Interviewer: What is the target?

Designer: It is TusB, a sulfur transfer complex subunit from Gallibacterium, or possibly one domain of it.

Interviewer: And the site?

Designer: It spans strand residues such as Tyr52 and Phe74 to Ile77, helix residues including Glu55, Leu64, Asp81, Lys84, Leu85 and Glu88, and loop residues such as His50 and Tyr89.

Interviewer: The target sequence is: MFYTLSHHHYDPQQLQALIANIIEQDALLCWQDGVLLPIKYPTIFQPISHYYLLENDVVARDLLSYFSTQQTNFSLITLADLVKLTEEYHPQIGL

The binder is a nanobody, numbered sequentially along its chain, and starts as: QVQLQESGGGLVQAGGSLRLSCAASGHTFGYLTRGWFRQAPGKEREFVGAIRISNGKTSYADSVKDRFTISRDNAKNTVYLEMNNLKPEDTAVYYCAAASIPPRRVRDESWYRYWGQGTQVTVSS

How should we read the results?

Designer: Every structure is modeled and every effect on binding is a prediction, with nothing measured. Each variant is compared with the baseline, the best design up to that point.

Interviewer: What does F29N/I101W do to the starting design?

Designer: Predicted binding is reduced. The binder's CDR1 trades an aromatic ring for a small amide, while CDR3 gains bulk. Neither design settles into a reliable pose, so contacts cannot explain the difference, and we keep the starting sequence.

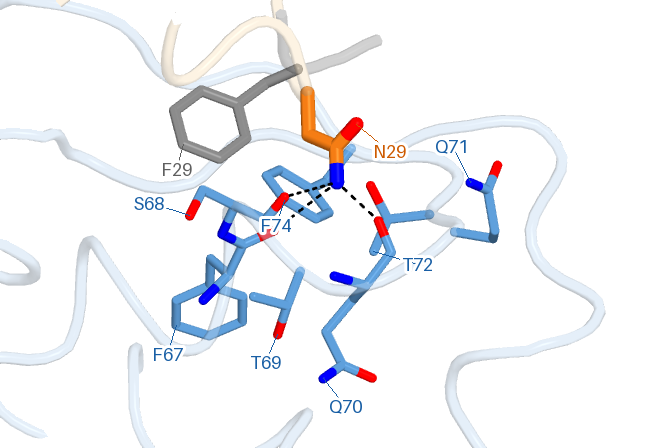
F29N near target Phe67, Ser68 and Phe74, with the old side chain gray, the new one orange and target residues blue. In every panel, a dashed line is a polar contact in that particular model; the discussion ignores those that don't recur across predictions.

Interviewer: What about S54K/P102L?

Designer: Predicted affinity increases greatly, and this becomes the baseline. A defined pose emerges, with Lys54 in CDR2 brushing target Ser49 and Asn73, and the backbone of Leu102 in CDR3 hydrogen bonding to target Tyr52. Replacing proline frees a backbone NH and relaxes the loop, which may help, though either substitution could be responsible.

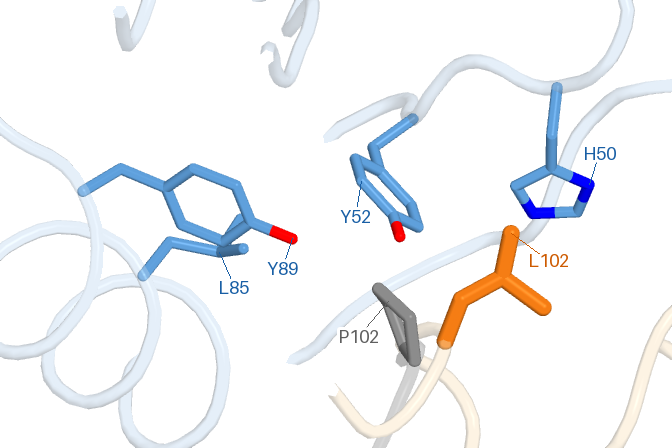
P102L with target His50, Tyr52, Leu85 and Tyr89.

Interviewer: And G30S/L32A, both in CDR1?

Designer: Predicted binding is essentially unchanged, so the baseline stays. Neither position had a steady contact before. Now Ser30 grazes target Leu76, and Ala32 grazes His50 and Ser75. Binder Phe29 gains a backbone hydrogen bond with target Leu76, while binder His27 loses its bond to Glu55, so the changes may offset one another.

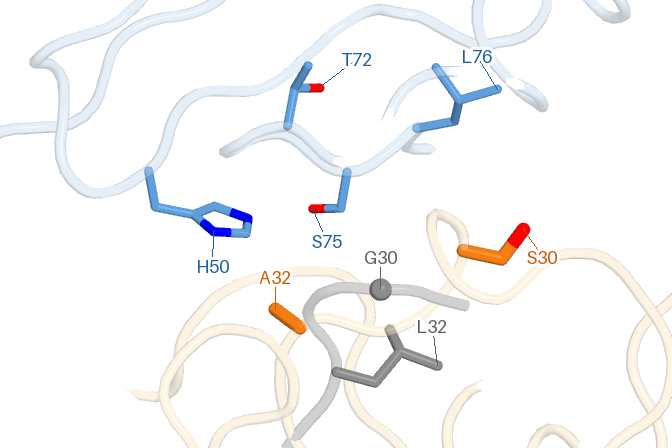
L32A and G30S with target His50, Thr72, Ser75 and Leu76.

Interviewer: How does Y31T/S110T fare?

Designer: It is expected to be a stronger binder, and both substitutions carry forward. The contacts do not show why. Position 31 in CDR1 has no consistent partner before or after, and Thr110 in CDR3 keeps the hydrogen bond that serine made to target Lys84.

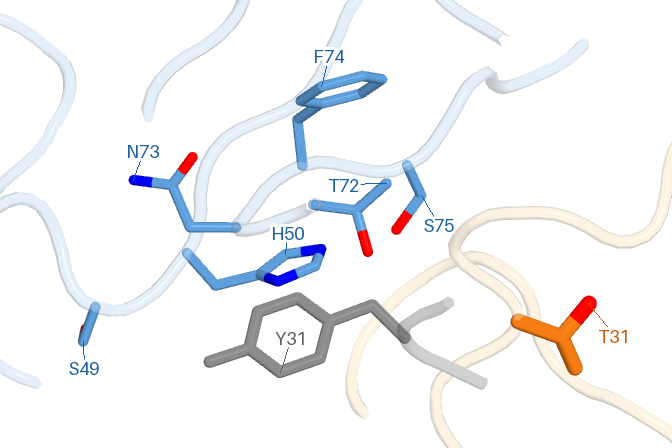
Y31T with target His50, Phe74 and Ser75.

Interviewer: What happens with F29L/G30S?

Designer: Predicted binding is improved, giving a new baseline. Phe29 lay against target Ser68, Phe74 and Leu76, whereas Leu29 has no steady contact. Gly30's backbone bond to Ser75 gives way to a light touch of Ser30 on Thr72. However, binder Thr28 now hydrogen bonds to the target's Leu76 backbone, and Thr31 meets His50 and bonds to Ser75. CDR1 seems to reseat itself so that its threonines can engage the target.

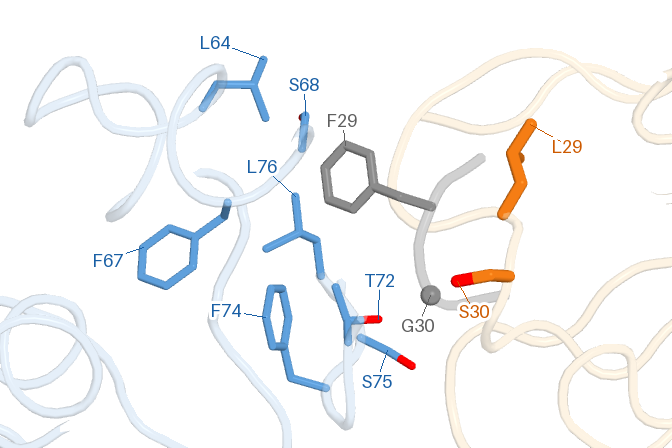
F29L and G30S with target Ser68, Thr72, Phe74, Ser75 and Leu76.

Interviewer: Where does T28I/R104P take us?

Designer: Predicted affinity drops sharply, and the baseline stands. Ile28 keeps threonine's contacts with target Phe74 and Leu76 and adds Phe67 and Ser68, but has no hydroxyl to bond with the Leu76 backbone. In CDR3, Arg104 bonded to the target's Glu88 backbone and lay against Tyr89, while proline merely rests on Glu88. The extra nonpolar contact apparently cannot cover these losses.

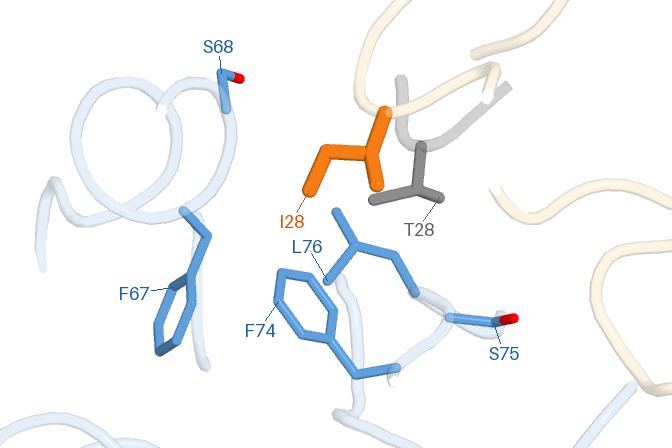
T28I with target Phe67, Ser68, Phe74 and Leu76.

Interviewer: And N55S/R104P?

Designer: This is expected to be a much weaker binder, so it is set aside. Position 55 in CDR2 stays out of steady contact either way. Pro104 again lacks arginine's hydrogen bond and its reach to target Tyr89, making it the likelier cause. CDR1 also rearranges, with Leu29 taking over from Thr28 in bonding to target Leu76.

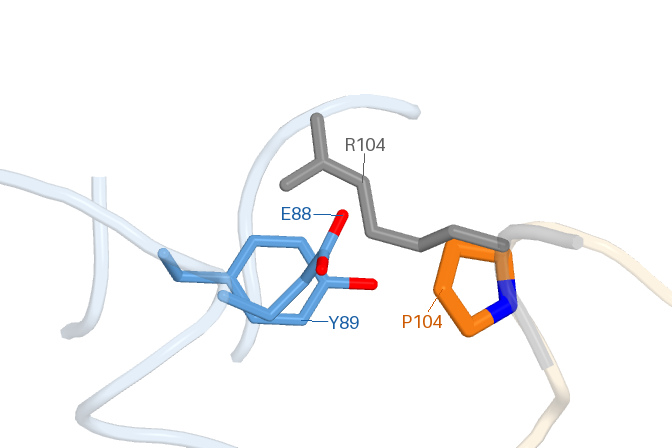
R104P with target Glu88 and Tyr89.

Interviewer: What of L102R/R104Y, within CDR3?

Designer: Predicted binding is greatly reduced, and neither is kept. Arg102 preserves the backbone bond to target Tyr52 and reaches the Glu24 backbone, but gives up leucine's packing against His50. Tyr104 only skims Glu88. A ring seems a poor stand-in for arginine's long, flexible hydrogen bond donor, although the two effects cannot be separated.

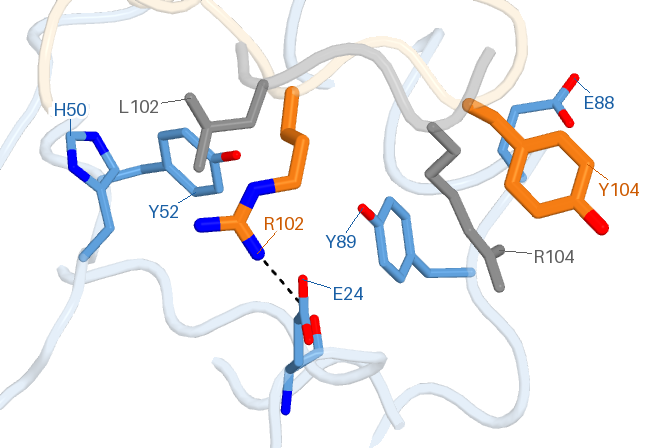
L102R and R104Y with target Glu24, His50, Tyr52, Glu88 and Tyr89.

Interviewer: How about N55S/R113D?

Designer: There is a large decrease in predicted affinity, so the baseline holds. Position 55 still has no regular partner. Arg113 in CDR3 formed a salt bridge with target Asp81, rested on Ala80 and bonded to its backbone. Asp113 finds a salt bridge with Lys84 but puts negative charge beside Asp81, which probably makes it a poor trade.

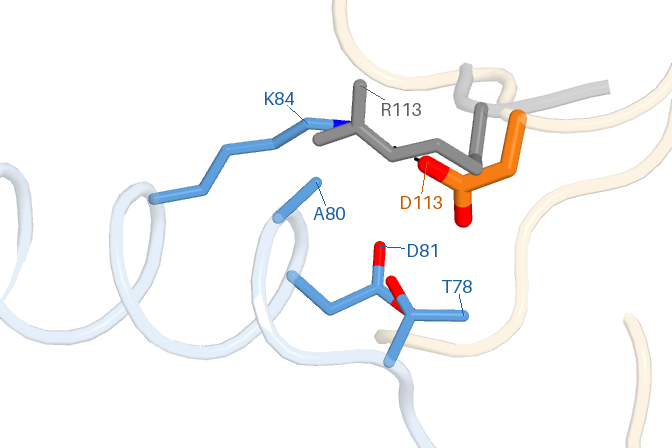
R113D with target Ala80, Asp81 and Lys84.

Interviewer: What does I101T/Y114L do?

Designer: Predicted binding falls steeply, and the variant is dropped. It has no dependable pose. In the baseline's CDR3, Ile101 nestles among target Tyr52, Asp81, Lys84 and Leu85, while Tyr114 only brushes Thr78. Putting a smaller, polar threonine into that hollow is the more plausible cause.

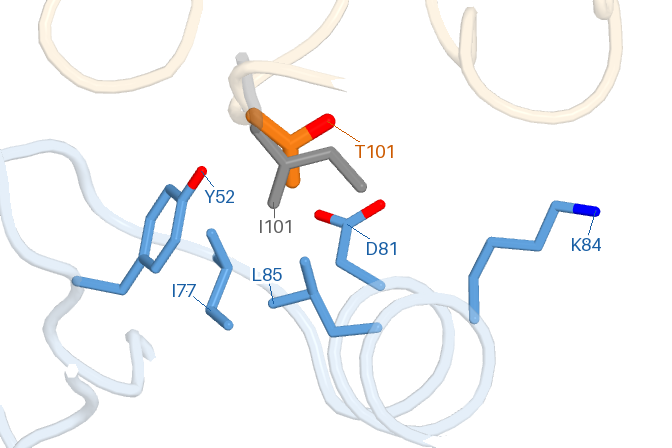
I101T with target Tyr52, Asp81, Lys84 and Leu85.

Interviewer: And the combination L32A/R104P?

Designer: Predicted affinity decreases, though less than in the other Pro104 variants, and the baseline remains. Ala32 makes faint contact with target His50 and Ser75, where leucine had nothing steady. Proline again forfeits the Glu88 backbone bond and the Tyr89 contact. Binder Leu29 gains packing against target Phe67, Ser68 and Phe74, but it is unclear whether that softens the loss.

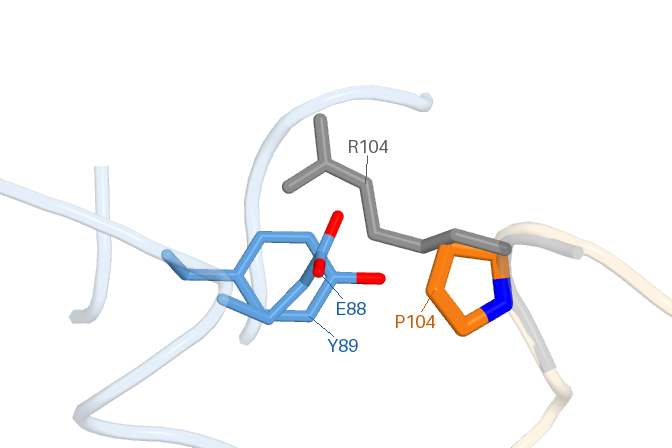
R104P beside target Glu88 and Tyr89.

Interviewer: What about L32A/R113D?

Designer: A far weaker binder is expected, and we do not keep it. Ala32 makes the same faint contacts, and Asp113 again pairs with target Lys84 while crowding the like charge of Asp81. The pose shifts, and binder His27 leaves target Leu64. Seeing this outcome with different partner substitutions points toward Asp113.

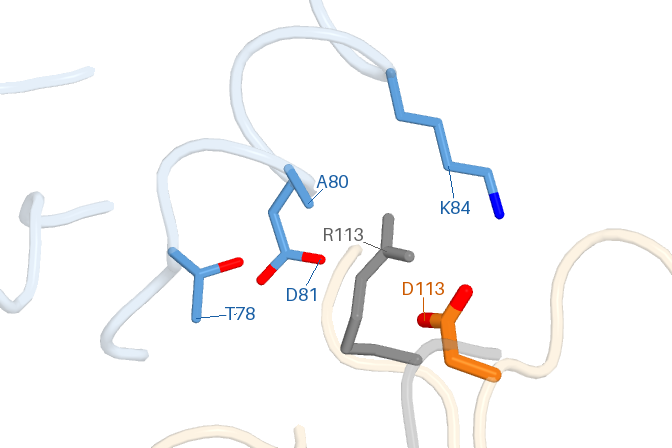
R113D beside target Thr78, Ala80, Asp81 and Lys84.

Interviewer: How does S30D/T110Q compare?

Designer: Predicted binding is markedly reduced, leaving the baseline in place. Position 30 swaps a glancing contact with target Thr72 for one with Gln71. Gln110 loses threonine's hydrogen bond to Lys84, perhaps because the longer side chain misplaces its polar end. Binder Thr28 also loses its bond to target Leu76, so either loop could be responsible.

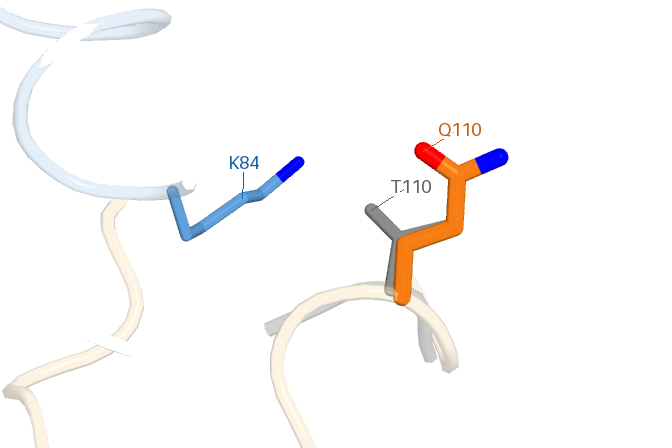
T110Q with target Lys84.

Interviewer: And T31R/W111V?

Designer: Predicted affinity decreases substantially, so both are discarded. Thr31 bonded to target Ser75 and the Phe74 backbone. Arg31 keeps contact with His50 but bonds to the Thr72 backbone instead. In CDR3, Trp111 covered target Lys84 and Glu88, which the smaller valine hardly reaches. The binder shifts and forms new CDR3 hydrogen bonds, apparently without making up for the lost fit.

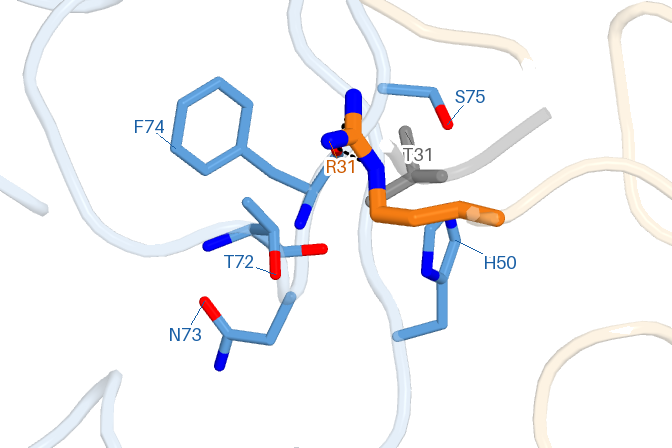
T31R with target His50, Thr72, Phe74 and Ser75.

Interviewer: What comes of H27R/R113I?

Designer: It is expected to bind much more weakly, and the baseline is retained. In CDR1, Arg27 exchanges histidine's contact with target Leu64 for a salt bridge with Glu55. Ile113 only grazes Thr78 and Asp81, and its side chain can supply neither arginine's salt bridge nor its bond to Ala80. Gaining a charge pair in one place does not guarantee a better interface.

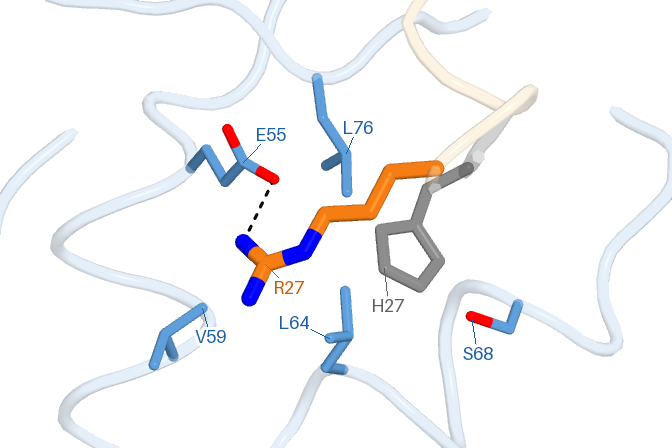
H27R with target Glu55 and Leu64.

Interviewer: What about S100A/I101D?

Designer: Predicted binding is severely reduced, so neither carries forward. No reliable pose remains. Ser100 in CDR3 bonded to target Ser75 through its backbone, which alanine could in principle also do. Asp101 is more suspect, since it would bring charge into isoleucine's hollow, next to target Leu85 and the negative Asp81.

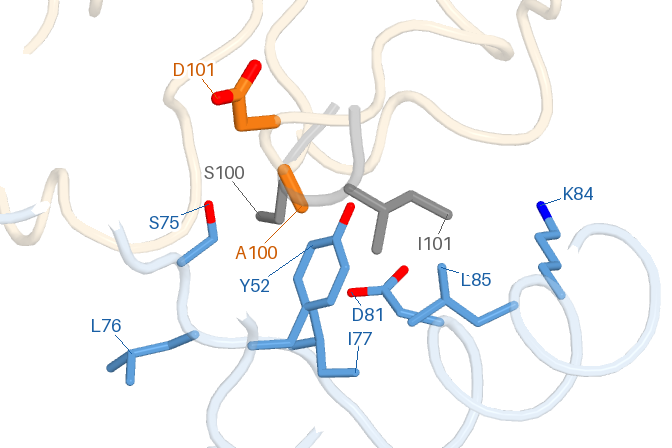
I101D and S100A with target Tyr52, Ser75, Asp81, Lys84 and Leu85.

Interviewer: And T110H/R113E?

Designer: Predicted affinity falls a long way, and the baseline stays. The pose becomes uncertain, so new contacts cannot be read. The variant replaces both the threonine that bonded to target Lys84 and the arginine that paired with Asp81. Glutamate might be repelled by Asp81, but the bulkier histidine could contribute too.

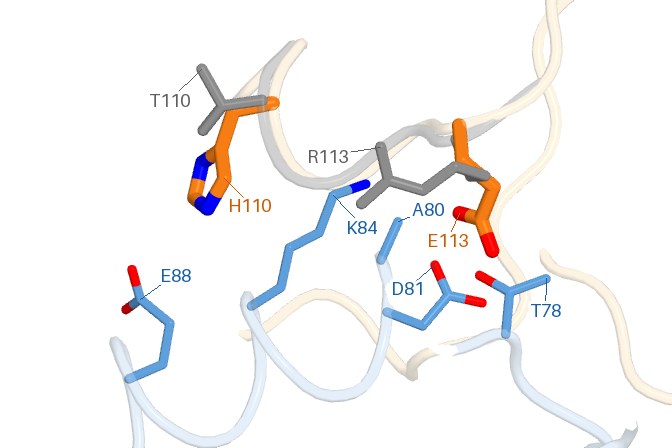
R113E and T110H with target Ala80, Asp81 and Lys84.

Interviewer: What does K54T/Y114R give?

Designer: A considerably weaker binder is expected, and it is not adopted. Lys54 hydrogen bonded to the target's Ser49 backbone, whereas the shorter threonine just brushes Thr72. Arg114 touches Thr78 as lightly as tyrosine did. Lost reach at position 54 is a reasonable explanation, though binder Thr28 also loses its hold on target Phe74 and Leu76.

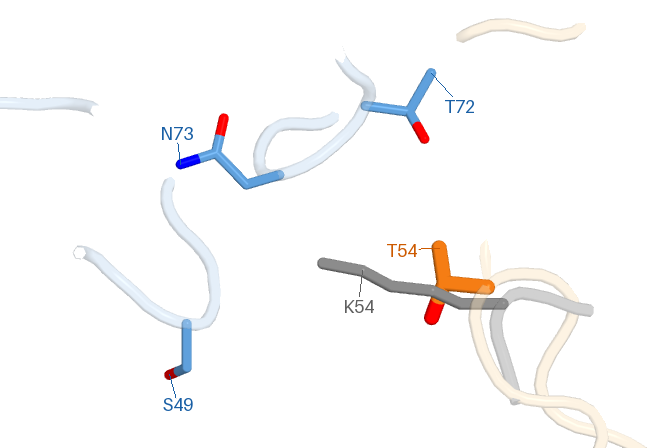
K54T with target Ser49, Thr72 and Asn73.

Interviewer: Which design is best overall?

Designer: The one carrying F29L/G30S/Y31T/S54K/P102L/S110T. Its predicted binding is greatly improved over the start, and its modeled interface is confident.

Its sequence is: QVQLQESGGGLVQAGGSLRLSCAASGHTLSTLTRGWFRQAPGKEREFVGAIRIKNGKTSYADSVKDRFTISRDNAKNTVYLEMNNLKPEDTAVYYCAAASILPRRVRDETWYRYWGQGTQVTVSS

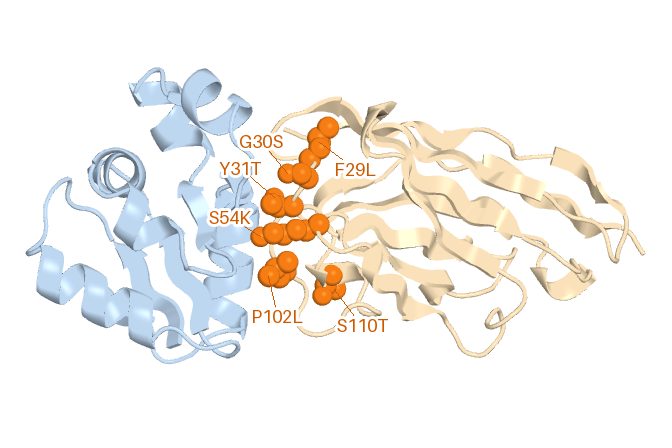
The final complex, with the target pale blue, the binder pale orange and side chains that differ from the start as orange spheres.

Interviewer: So what does this target want from a binder?

Designer: The substitutions came in pairs, so individual roles are inferred. In CDR3, the predictions favor a hydrophobic Ile101 between target Tyr52 and Leu85, and Leu102 against His50 with its backbone free to bond to Tyr52. They favor arginines at 104, 105 and 113 facing target Glu88 and Asp81, with a short hydroxyl side chain at 110 and a broad ring at 111 beside Lys84. In CDR1, small hydrogen bonding threonines at 28 and 31 suit the target's strand from Phe74 to Leu76, and in CDR2 a long lysine at 54 reaches Ser49.

They disfavor polar or charged residues at 101, proline at 102 or 104, and acidic or nonpolar replacements for Arg113. They also argue against adding a contact at the expense of the hydrogen bonds that hold these loops to the target.